Target: UspA domain-containing protein from Thermoplasmata.

Target sequence: MKILIAYDGSDSSKKAVELVSKIVKSGDEVVLLTVIPAELLSSTFTKMLLPTIDLSSVAKDSSFKERAEETLREAAKKIENKVAKVETVVETGDPADEILVTAKSKACDLIVVGYKGYGREGRFLIGSVTDKVVRHAYCSVMVVR

Starting minibinder sequence: SLDGFEEYLDERTEYAHLVAKFLLEMAEKQKEEVKNKTSPESKEIYKNSKEGIEILKRVLARQ

This is the structural model for those sequences.
């Protein structure tokens, strides 16, 4: 089975990696995907916060991608000795769209997403990214709580 | 002003953790770079840096 895990270093994404590490078999393959949400970097708030930094250049810059890849390598260590292959992928764009496109292009059999990411005072029910992935996925989706 | 930034972060993506950490690091560096500058532009940058750092720390602490 080929499994895509959406990962951003949050507690819910760490729980997703931990659960997958307990259920995988040696013949499975895992794709760990981080999506850099480009709209957040280009927002008016971000421009106000960091007016002297060209954030569009930073989003394309290899140093941000290297930070994301380092985060993915840490997560990969929990799984890589239990499966046939672990691949790490960093994309920039809309998180739900990139999850769906990558799962299809990698021919994944299962998409694994966390129940929630960031939330003010923990009042999330289900996030808009997870909702869109569940509605539009070509394969099974596991939502990890 | 950064009014509404905290709500914006909470509502925009459930996968914003890595970006929020990055913005915090950059805002801390920017605050240090302008802390001793006296121009109106530098003072506004310093004020927004301080406010943004507090917001980002609260958002990151809630995960």
């Amino acid at each position: 089975m080929k499994i895509l895990i959406a990962y951003d270093g949050s507690d819910s994404s760490k729980k997703a990696v931990e659960l997958v590490s307990k259920i995988v078999k040696s013949g499975d393959e895992v794709v760990l995907l981080t999506v850099i949400p480009a709209e957040l970097l280009s927002s008016t708030f971000t421009k106000m916060l960091l007016p002297t930094i060209d954030l569009s250049s930073v989003a394309k810059d290899s140093s941000f991608k290297e930070r994301a890849e380092e985060t993915l390598r840490e997560a990969a260590k929990k799984i890589e000795n239990k499966v046939a292959k672990v691949e790490t992928v960093v994309e920039t764009g809309d998180p739900a769209d990139e999850i769906l496109v990558t799962a299809k292009s990698k021919a994944c059999d299962l998409i694994v997403v966390g129940y929630k990411g960031y939330g003010r005072e923990g009042r999330f029910l289900i996030g808009s990214v997870t909702d869109k992935v569940v509605r539009h996925a070509y394969c099974s989706v596991m939502v990890v709580r | 002003s950064l009014d509404g930034f905290e709500e914006y972060l909470d509502e925009r993506t459930e996968y914003a953790h890595l970006v929020a950490k990055f913005l915090l690091e950059m805002a801390e560096k920017q605050k240090e770079e302008v802390k001793n500058k006296t121009s109106p532009e530098s003072k506004e940058i310093y004020k927004n840096s301080k406010e943004g750092i507090e917001i980002l720390k609260r958002v990151l602490a809630r995960q």

All structures and binding outcomes here are computed predictions, not assay measurements.

## Mutant 1

p.Gln30Arg changes a glutamine in binder helix 2 that hydrogen-bonds to the backbone of target Leu49 and rests against Leu50. For this mutant, predicted affinity falls relative to the parent, which is the starting design. Arg30 bonds to target Thr52 instead, apparently a poor exchange for the glutamine's contacts. The mutation is dropped.

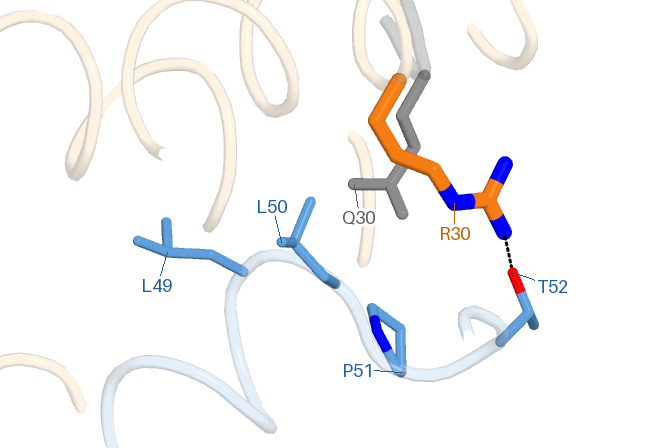
p.Gln30Arg beside target Leu49, Leu50, Pro51 and Thr52, with the old side chain gray, the new one orange and target residues blue. The close-ups each come from a single predicted structure, whose polar contacts are dashed; only those that persist from model to model count as bonds in the text.

## Mutant 2

In p.Glu14Ala + p.Val19Ile + p.Glu25Val + p.Gly52Thr, the most connected residue replaced is binder loop Glu14, which hydrogen-bonds to the target backbone from Ser128 to Thr130. Val19 meets target Pro37, Leu40, Leu41 and Phe64, Glu25 pairs with target Arg67, and Gly52 grazes target Leu49.

The predicted effect on binding is strongly negative, and the parent stays. No reliable bound arrangement emerges. Losing both carboxylates may remove polar anchors, though no mutation is isolated.

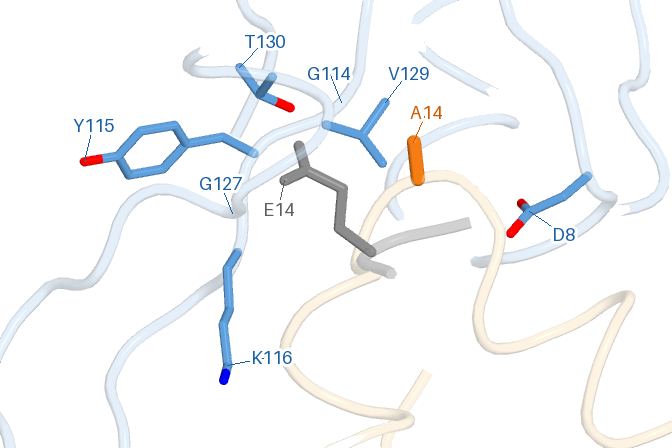
p.Glu14Ala with target Lys116, Gly127, Val129 and Thr130.

## Mutant 3

p.Asp3Glu lengthens an acidic residue in the binder's N-terminal loop that only brushes target Phe45. The mutant is a predicted hit comparable to the parent and is not kept. Glu3 remains peripheral, which probably explains the tie. A new salt bridge from binder Asp10 to target Arg120 brings no evident benefit.

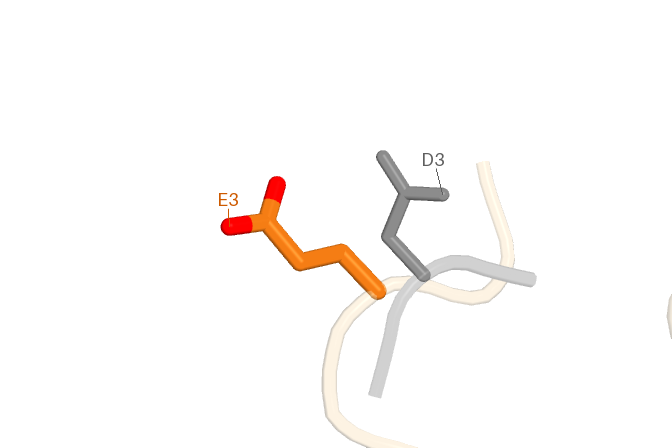
p.Asp3Glu, with no target residue near enough to draw.

## Mutant 4

p.Leu2Phe puts an aromatic ring in the N-terminal loop, where leucine lies against target Met48. With this mutation, the binder is predicted to hold the target more tightly, and it becomes the parent.

Phe2 reaches target Phe45 as well as Met48. Binder Phe5 gains target Thr44 and Met48, and binder Leu9 gains Phe45, although binder Tyr8 and Val19 lose some packing. The larger ring likely completes a hydrophobic cluster around target Phe45.

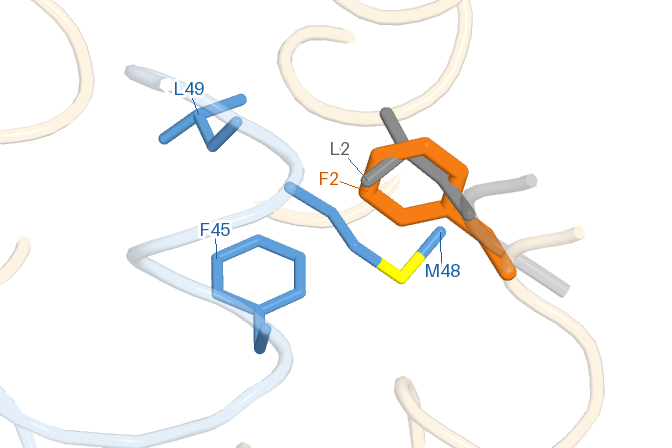
p.Leu2Phe with target Phe45, Met48 and Leu49.

## Mutant 5

p.Ser1Ile replaces the binder's first residue, which hardly reaches target Met48. The binder carrying it underperforms the parent in predicted binding, so serine stays. Ile1 settles against Met48, and binder Arg62 no longer sits close to the like-charged target Arg120. Both changes look helpful, so the contacts do not explain the loss.

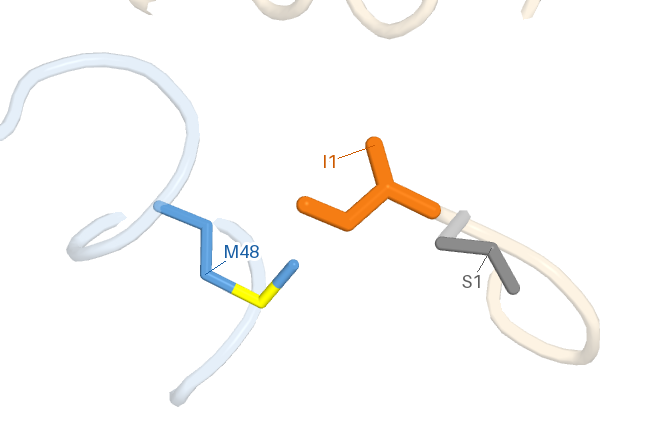
p.Ser1Ile with target Met48.

## Mutant 6

p.Tyr8Phe + p.Ala16Pro + p.Met26Leu + p.Ala27Val spans helix 1, the following loop and helix 2. Tyr8 hydrogen-bonds to target Glu39, and the Ala16 backbone to target Asp8. Met26 covers target Leu50, Ile53 and Val58, while Ala27 touches target Leu49.

Predicted affinity worsens sharply, and the parent stays. Phe8 and Val27 add packing, but both hydrogen bonds disappear and Leu26 reaches only target Leu50. Phenylalanine lacks the hydroxyl and proline the backbone NH, which may account for part of the loss.

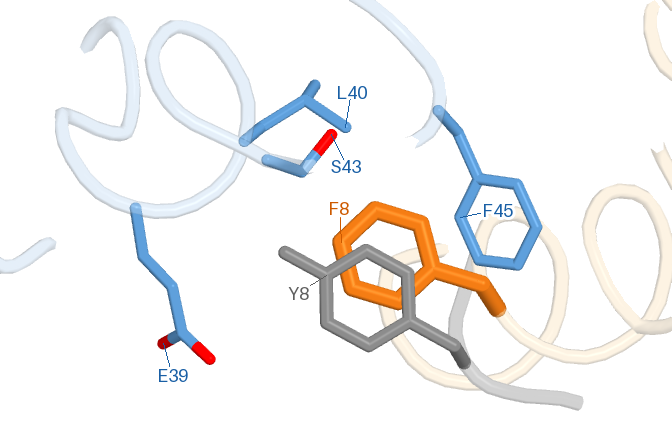
p.Tyr8Phe with target Glu39, Leu40, Ser43 and Phe45.

## Mutant 7

p.Ser1Met + p.Glu11Met + p.Leu18Met + p.Leu56Gly alters the N-terminus and every helix. Ser1 grazes target Met48, Glu11 bonds to target Ser128, Leu18 lies against target Arg67 and Ala68, and Leu56 in helix 3 meets target Phe45.

For this mutant, predicted affinity falls far below that of the parent, which is retained. Met1 and Met18 gain packing, but Met11 and Gly56 make no lasting target contact. Those losses may outweigh the gains, and glycine could also destabilize helix 3.

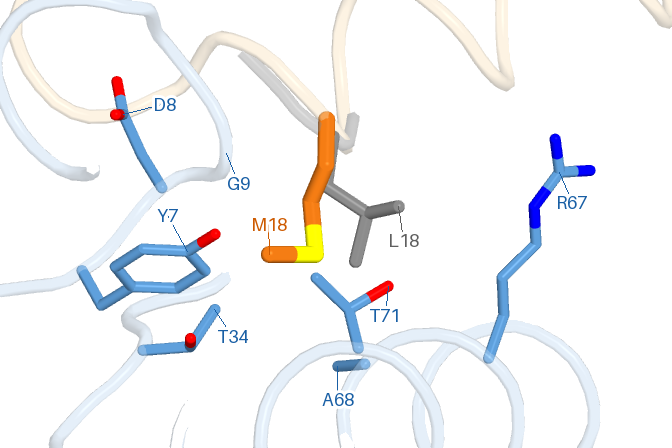
p.Leu18Met with target Tyr7, Asp8, Thr34, Ala68 and Thr71.

## Mutant 8

p.Tyr8Glu + p.Glu25Tyr + p.Ala27Met + p.Leu56Lys replaces the binder's partners for target Glu39, Arg67, Leu49 and Phe45, respectively. The mutant is a far weaker predicted hit than the parent and is discarded.

It cannot be placed on the target with confidence, so any explanation is tentative. In the parent's arrangement, Glu8 would face another acid, Tyr25 could not form the salt bridge, and Lys56 would bring charge to a hydrophobic patch.

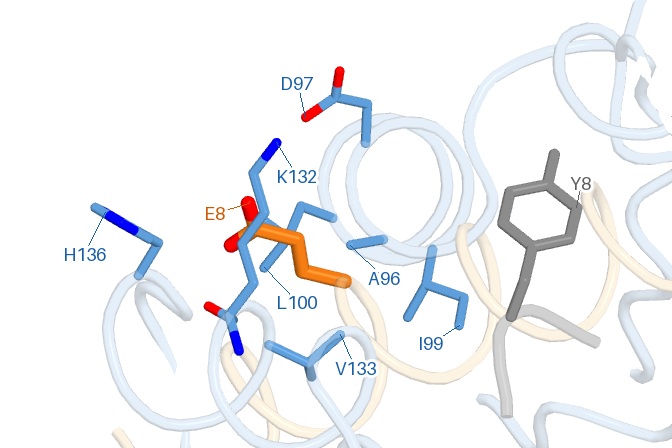
p.Tyr8Glu, with the mutant laid onto the parent's pose and target Ala96, Asp97, Ile99, Leu100, Lys132, Val133 and His136 drawn.

## Mutant 9

p.Phe5Ser + p.Tyr8Glu + p.Tyr15His + p.His17Tyr exchanges aromatic residues. In helix 1, Phe5 covers target Thr44, Phe45 and Met48, and Tyr8 bonds to target Glu39. Loop Tyr15 sits among target Val113, Gly114, Val129 and Thr130, while His17 lies along target Asp8 to Ser10.

The predicted effect on binding is negative, and the parent stays. Ser5 keeps only target Phe45 and Glu8 disengages, whereas His15 keeps some contacts and Tyr17 keeps all. The helix 1 mutations therefore seem the likelier cause.

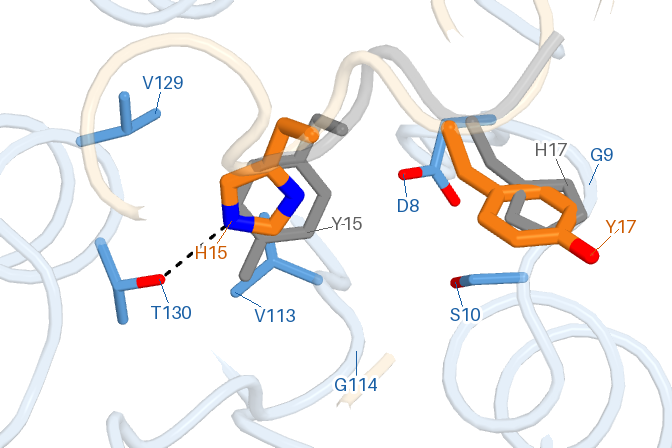
p.Tyr15His + p.His17Tyr with target Asp8, Gly9, Ser10, Val113, Val129 and Thr130.

## Mutant 10

p.Ser1Tyr + p.Phe22Val + p.Leu56Val + p.Gln63Glu changes both termini and shrinks two helix residues. Ser1 skims target Met48, Phe22 meets target Phe64, Leu56 meets target Phe45, and Gln63 shares a backbone hydrogen bond with target Asp11.

This binder is predicted to hold the target much more loosely and is dropped. Both valines keep their partners, but Glu63 trades its bond for contact with target Ser10, and binder Glu11 loses its bond to target Ser128. Valine's modest helix propensity may add to the cost.

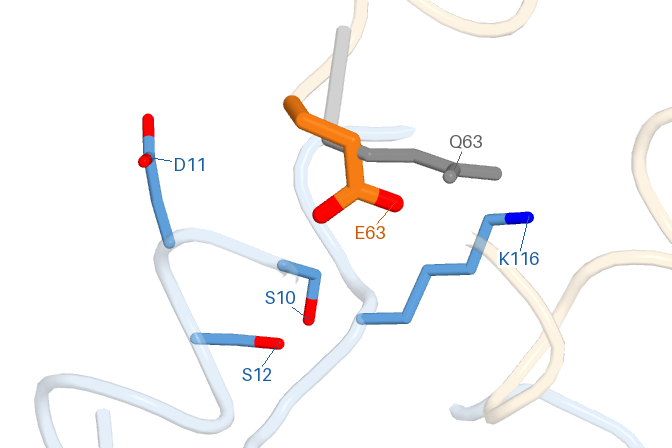
p.Gln63Glu with target Ser10, Asp11, Ser12 and Lys116.

## Mutant 11

p.Glu14Tyr + p.His17Ser + p.Val19Leu + p.Gln63Tyr removes the loop carboxylate bonded to target Ser128 through Thr130. His17 lines target Asp8 to Ser10, Val19 touches target Ile36, Pro37 and Phe64, and Gln63 bonds to target Asp11.

The binder carrying these mutations greatly underperforms the parent in predicted binding, and none is kept. Tyr14 bonds instead to the backbone of target Ala6 and Gly114, and helix 1 loses contacts with target Ser43, Met48 and Ser128. The bulky ring may reseat the loop, though its share is not isolated.

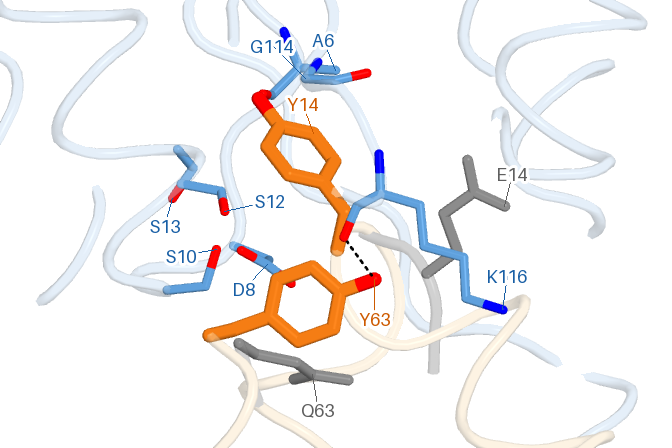
p.Glu14Tyr + p.Gln63Tyr with target Ala6, Ser12, Ser13, Gly114 and Lys116.

## Mutant 12

p.Glu14Trp changes only that loop glutamate, which also rests against target Lys116, Gly127 and Val129. Predicted affinity worsens, and the parent stays.

Trp14 finds new packing on target Ser12, Gly114 and Tyr115 and still bonds to Thr130, but the bonds to the target backbone vanish. Binder Glu11 and Tyr15 lose contacts too. Consecutive backbone NH groups often cradle an anion, so this site probably prefers a carboxylate to bulk.

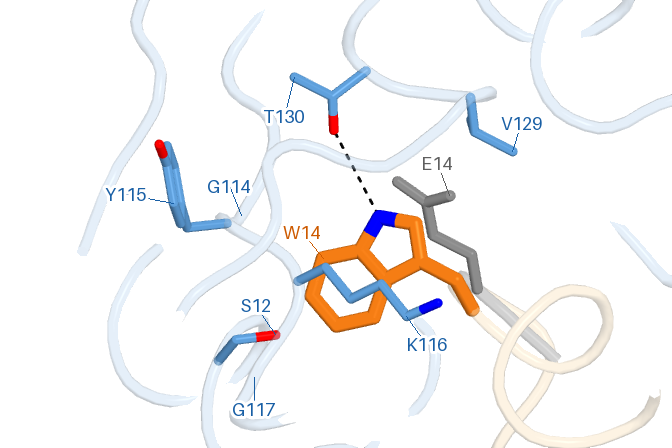
p.Glu14Trp with target Ser12, Gly114, Tyr115, Val129 and Thr130.

## Mutant 13

p.Leu56His places an imidazole in helix 3, where leucine contacts target Phe45. For this mutant, predicted affinity falls steeply relative to the parent, so leucine stays. No dependable complex is modelled. A polar ring plausibly disturbs either the hydrophobic contact or the packing of the binder's own helices.

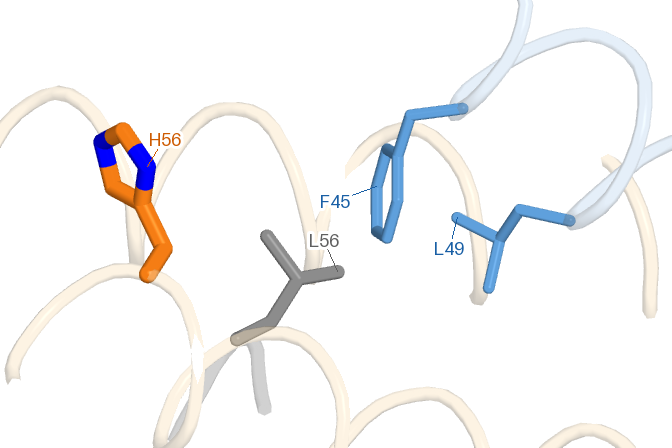
p.Leu56His, with the mutant laid onto the parent's pose, beside target Phe45 and Leu49.

## Mutant 14

p.Phe5Tyr + p.Arg12Asn + p.Asn48His + p.Arg62Glu affects helices 1 and 3. Phe5 covers target Thr44, Phe45 and Met48, and Arg12 forms a salt bridge with target Glu39. Asn48 brushes target Met48 and Leu49, while Arg62 lies near target Arg120.

The predicted effect on binding is negative, and the set is dropped. Tyr5 loses target Met48, Asn12 loses the salt bridge, and His48 remains marginal. Glu62 forms no stable pair with target Arg120, so removing the repulsion apparently fails to compensate.

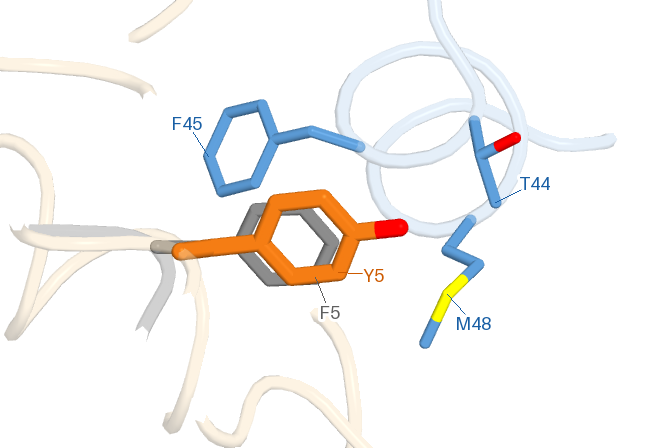
p.Phe5Tyr with target Thr44, Phe45 and Met48.

## Mutant 15

p.Asp10Ile + p.Ala16Phe + p.Phe22Tyr + p.Met26Val replaces Asp10 and Ala16, whose backbones bond to target Lys116 and Asp8, respectively. In helix 2, Phe22 meets target Phe64 and Met26 spans target Leu50, Ile53 and Val58.

The mutant is a much weaker predicted hit, and the parent stays. Tyr22 gains a bond to target Asp61, but both backbone bonds go and Val26 reaches only target Leu50. Binder Tyr15 also changes partners, suggesting that added bulk displaces the loop.

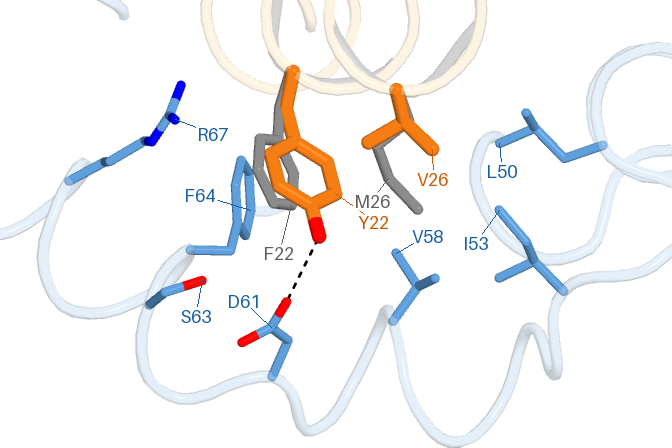
p.Phe22Tyr + p.Met26Val with target Leu50, Ile53, Val58, Asp61 and Phe64.

## Mutant 16

p.Ser1Leu + p.Ala16Val + p.Glu25Gln + p.Gln30Met alters the serine near target Met48 and several polar links. Ala16 bonds through its backbone to target Asp8, Glu25 pairs with target Arg67, and Gln30 bonds to the backbone of target Leu49.

Predicted affinity worsens greatly, and nothing is carried forward. Leu1 and Met30 add hydrophobic contact, but positions 16 and 30 lose their hydrogen bonds and Gln25 reduces the salt bridge to a hydrogen bond. Extra packing seems a poor substitute for these polar interactions.

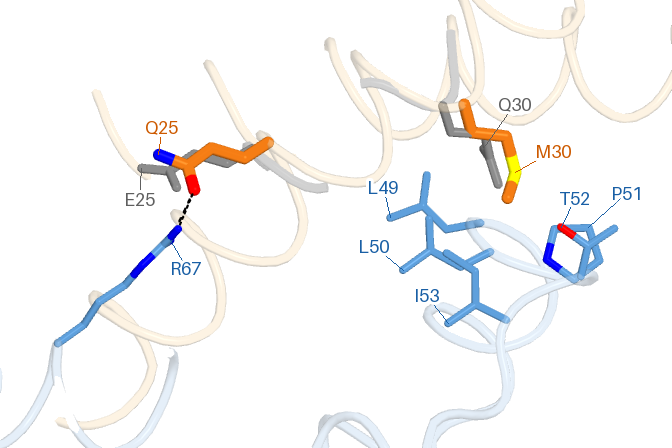
p.Gln30Met + p.Glu25Gln with target Leu49, Leu50, Pro51, Ile53 and Arg67.

## Mutant 17

p.Tyr15Phe removes the hydroxyl from a loop residue that bonds to target Asp8, Gly114 and Thr130 and nestles against Val113 and Val129. This binder is predicted to hold the target about as well as the parent, which stays. Phe15 loses the hydrogen bonds but still touches both valines, suggesting that the ring matters more than those bonds.

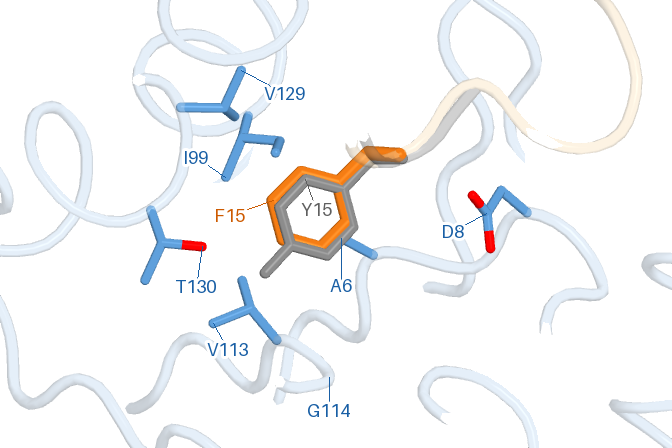
p.Tyr15Phe with target Asp8, Val113, Gly114, Val129 and Thr130.

## Mutant 18

p.Glu14Asp + p.Tyr15His + p.His17Tyr + p.Val19Pro reworks the loop and the start of helix 2. Glu14 bonds to target Ser128 through Thr130, Tyr15 sits against target Val113 and Val129, His17 lines target Asp8 to Ser10, and Val19 meets target Ile36, Pro37 and Phe64.

The binder carrying these mutations outperforms the parent in predicted binding and replaces it. Asp14 keeps a bond to the backbone of target Val129, and His15 to that of target Gly114. Tyr17 preserves the histidine's contacts, and Pro19 rests on target Ile36 and Pro37.

Although binder Met26 gains target Phe64, the mutated residues lose contacts overall, so contacts alone do not explain the gain. Proline in the helix's first turn and a shorter acid might stiffen the region, but no mutation can be credited individually.

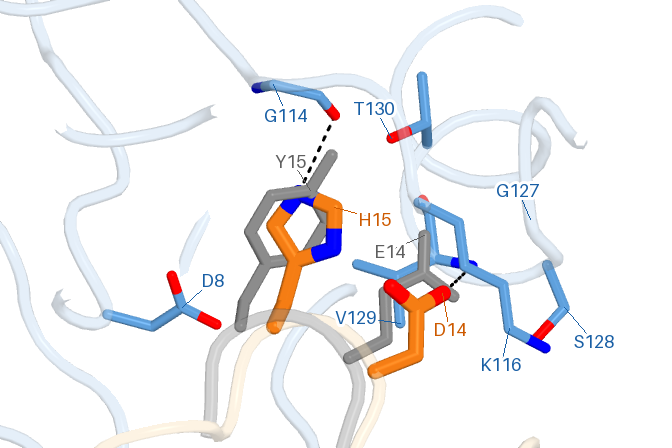
p.Tyr15His + p.Glu14Asp with target Gly114, Lys116, Ser128, Val129 and Thr130.

## Mutant 19

p.Phe2Leu + p.Glu11His + p.Ala16Met + p.Arg62Met removes the ring lying on target Phe45 and Met48. Glu11 bonds to target Ser128, Ala16 contacts target Asp8 and Pro37, and Arg62 lies against target Gly119 and Arg120.

For this mutant, predicted affinity falls far below the parent's, and it is dropped. Leu2 and Met62 scarcely reach the target, while His11 and Met16 hold their partners through backbone bonds. Binder Phe5 loses target Thr44 and Met48, reversing its gain in mutant 4, so a loosened hydrophobic cluster probably contributes.

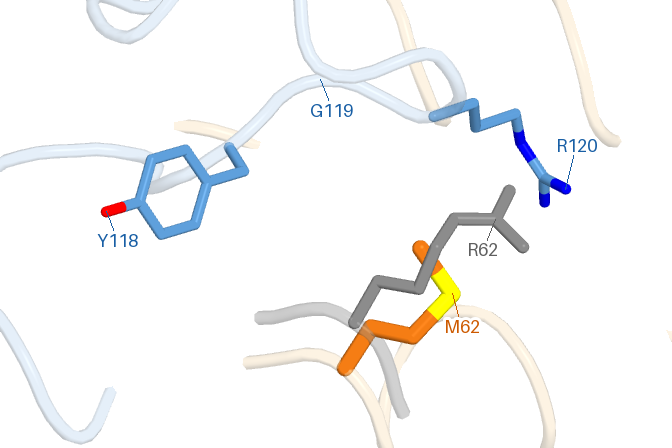
p.Arg62Met with target Tyr118, Gly119 and Arg120.

## Final design

The best design is mutant 18, which carries p.Leu2Phe + p.Glu14Asp + p.Tyr15His + p.His17Tyr + p.Val19Pro. It is predicted to bind far better than the start, with a confidently modelled interface.

Final sequence: SFDGFEEYLDERTDHAYLPAKFLLEMAEKQKEEVKNKTSPESKEIYKNSKEGIEILKRVLARQ

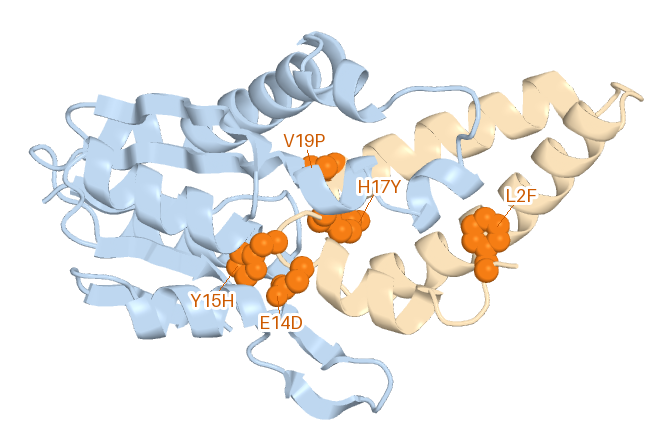
The final complex, with the target pale blue, the binder pale orange and side chains that differ from the start as orange spheres.

## What the target wants

The predictions favor hydrophobic cover for target Phe45 and Met48, supplied by binder Phe2, Phe5, Leu9 and Leu56. Single mutations support phenylalanine over leucine at position 2 and, strongly, leucine over histidine at 56.

In the binder's loop, they favor an acid at 14 facing the backbone around target Val129, a ring at 15 with no need for a hydroxyl, and probably a small residue at 16 whose backbone can bond to target Asp8. Asp14, His15, Tyr17 and Pro19 are supported only as a group.

Along helix 2, the favored design sets Phe22 against target Phe64, a long Met26 against target Leu50 and Ile53, and Gln30 against the backbone of target Leu49. Binder Tyr8 and Arg12 engage target Glu39, and binder Glu25 pairs with target Arg67. Of these, only Gln30 is tested alone.

The predictions argue against bulky aromatics at binder position 14, arginine at 30, isoleucine at 1 and polar residues at 56. Less certainly, they disfavor enlarging Ala16 or trading polar anchors for extra hydrophobic contact.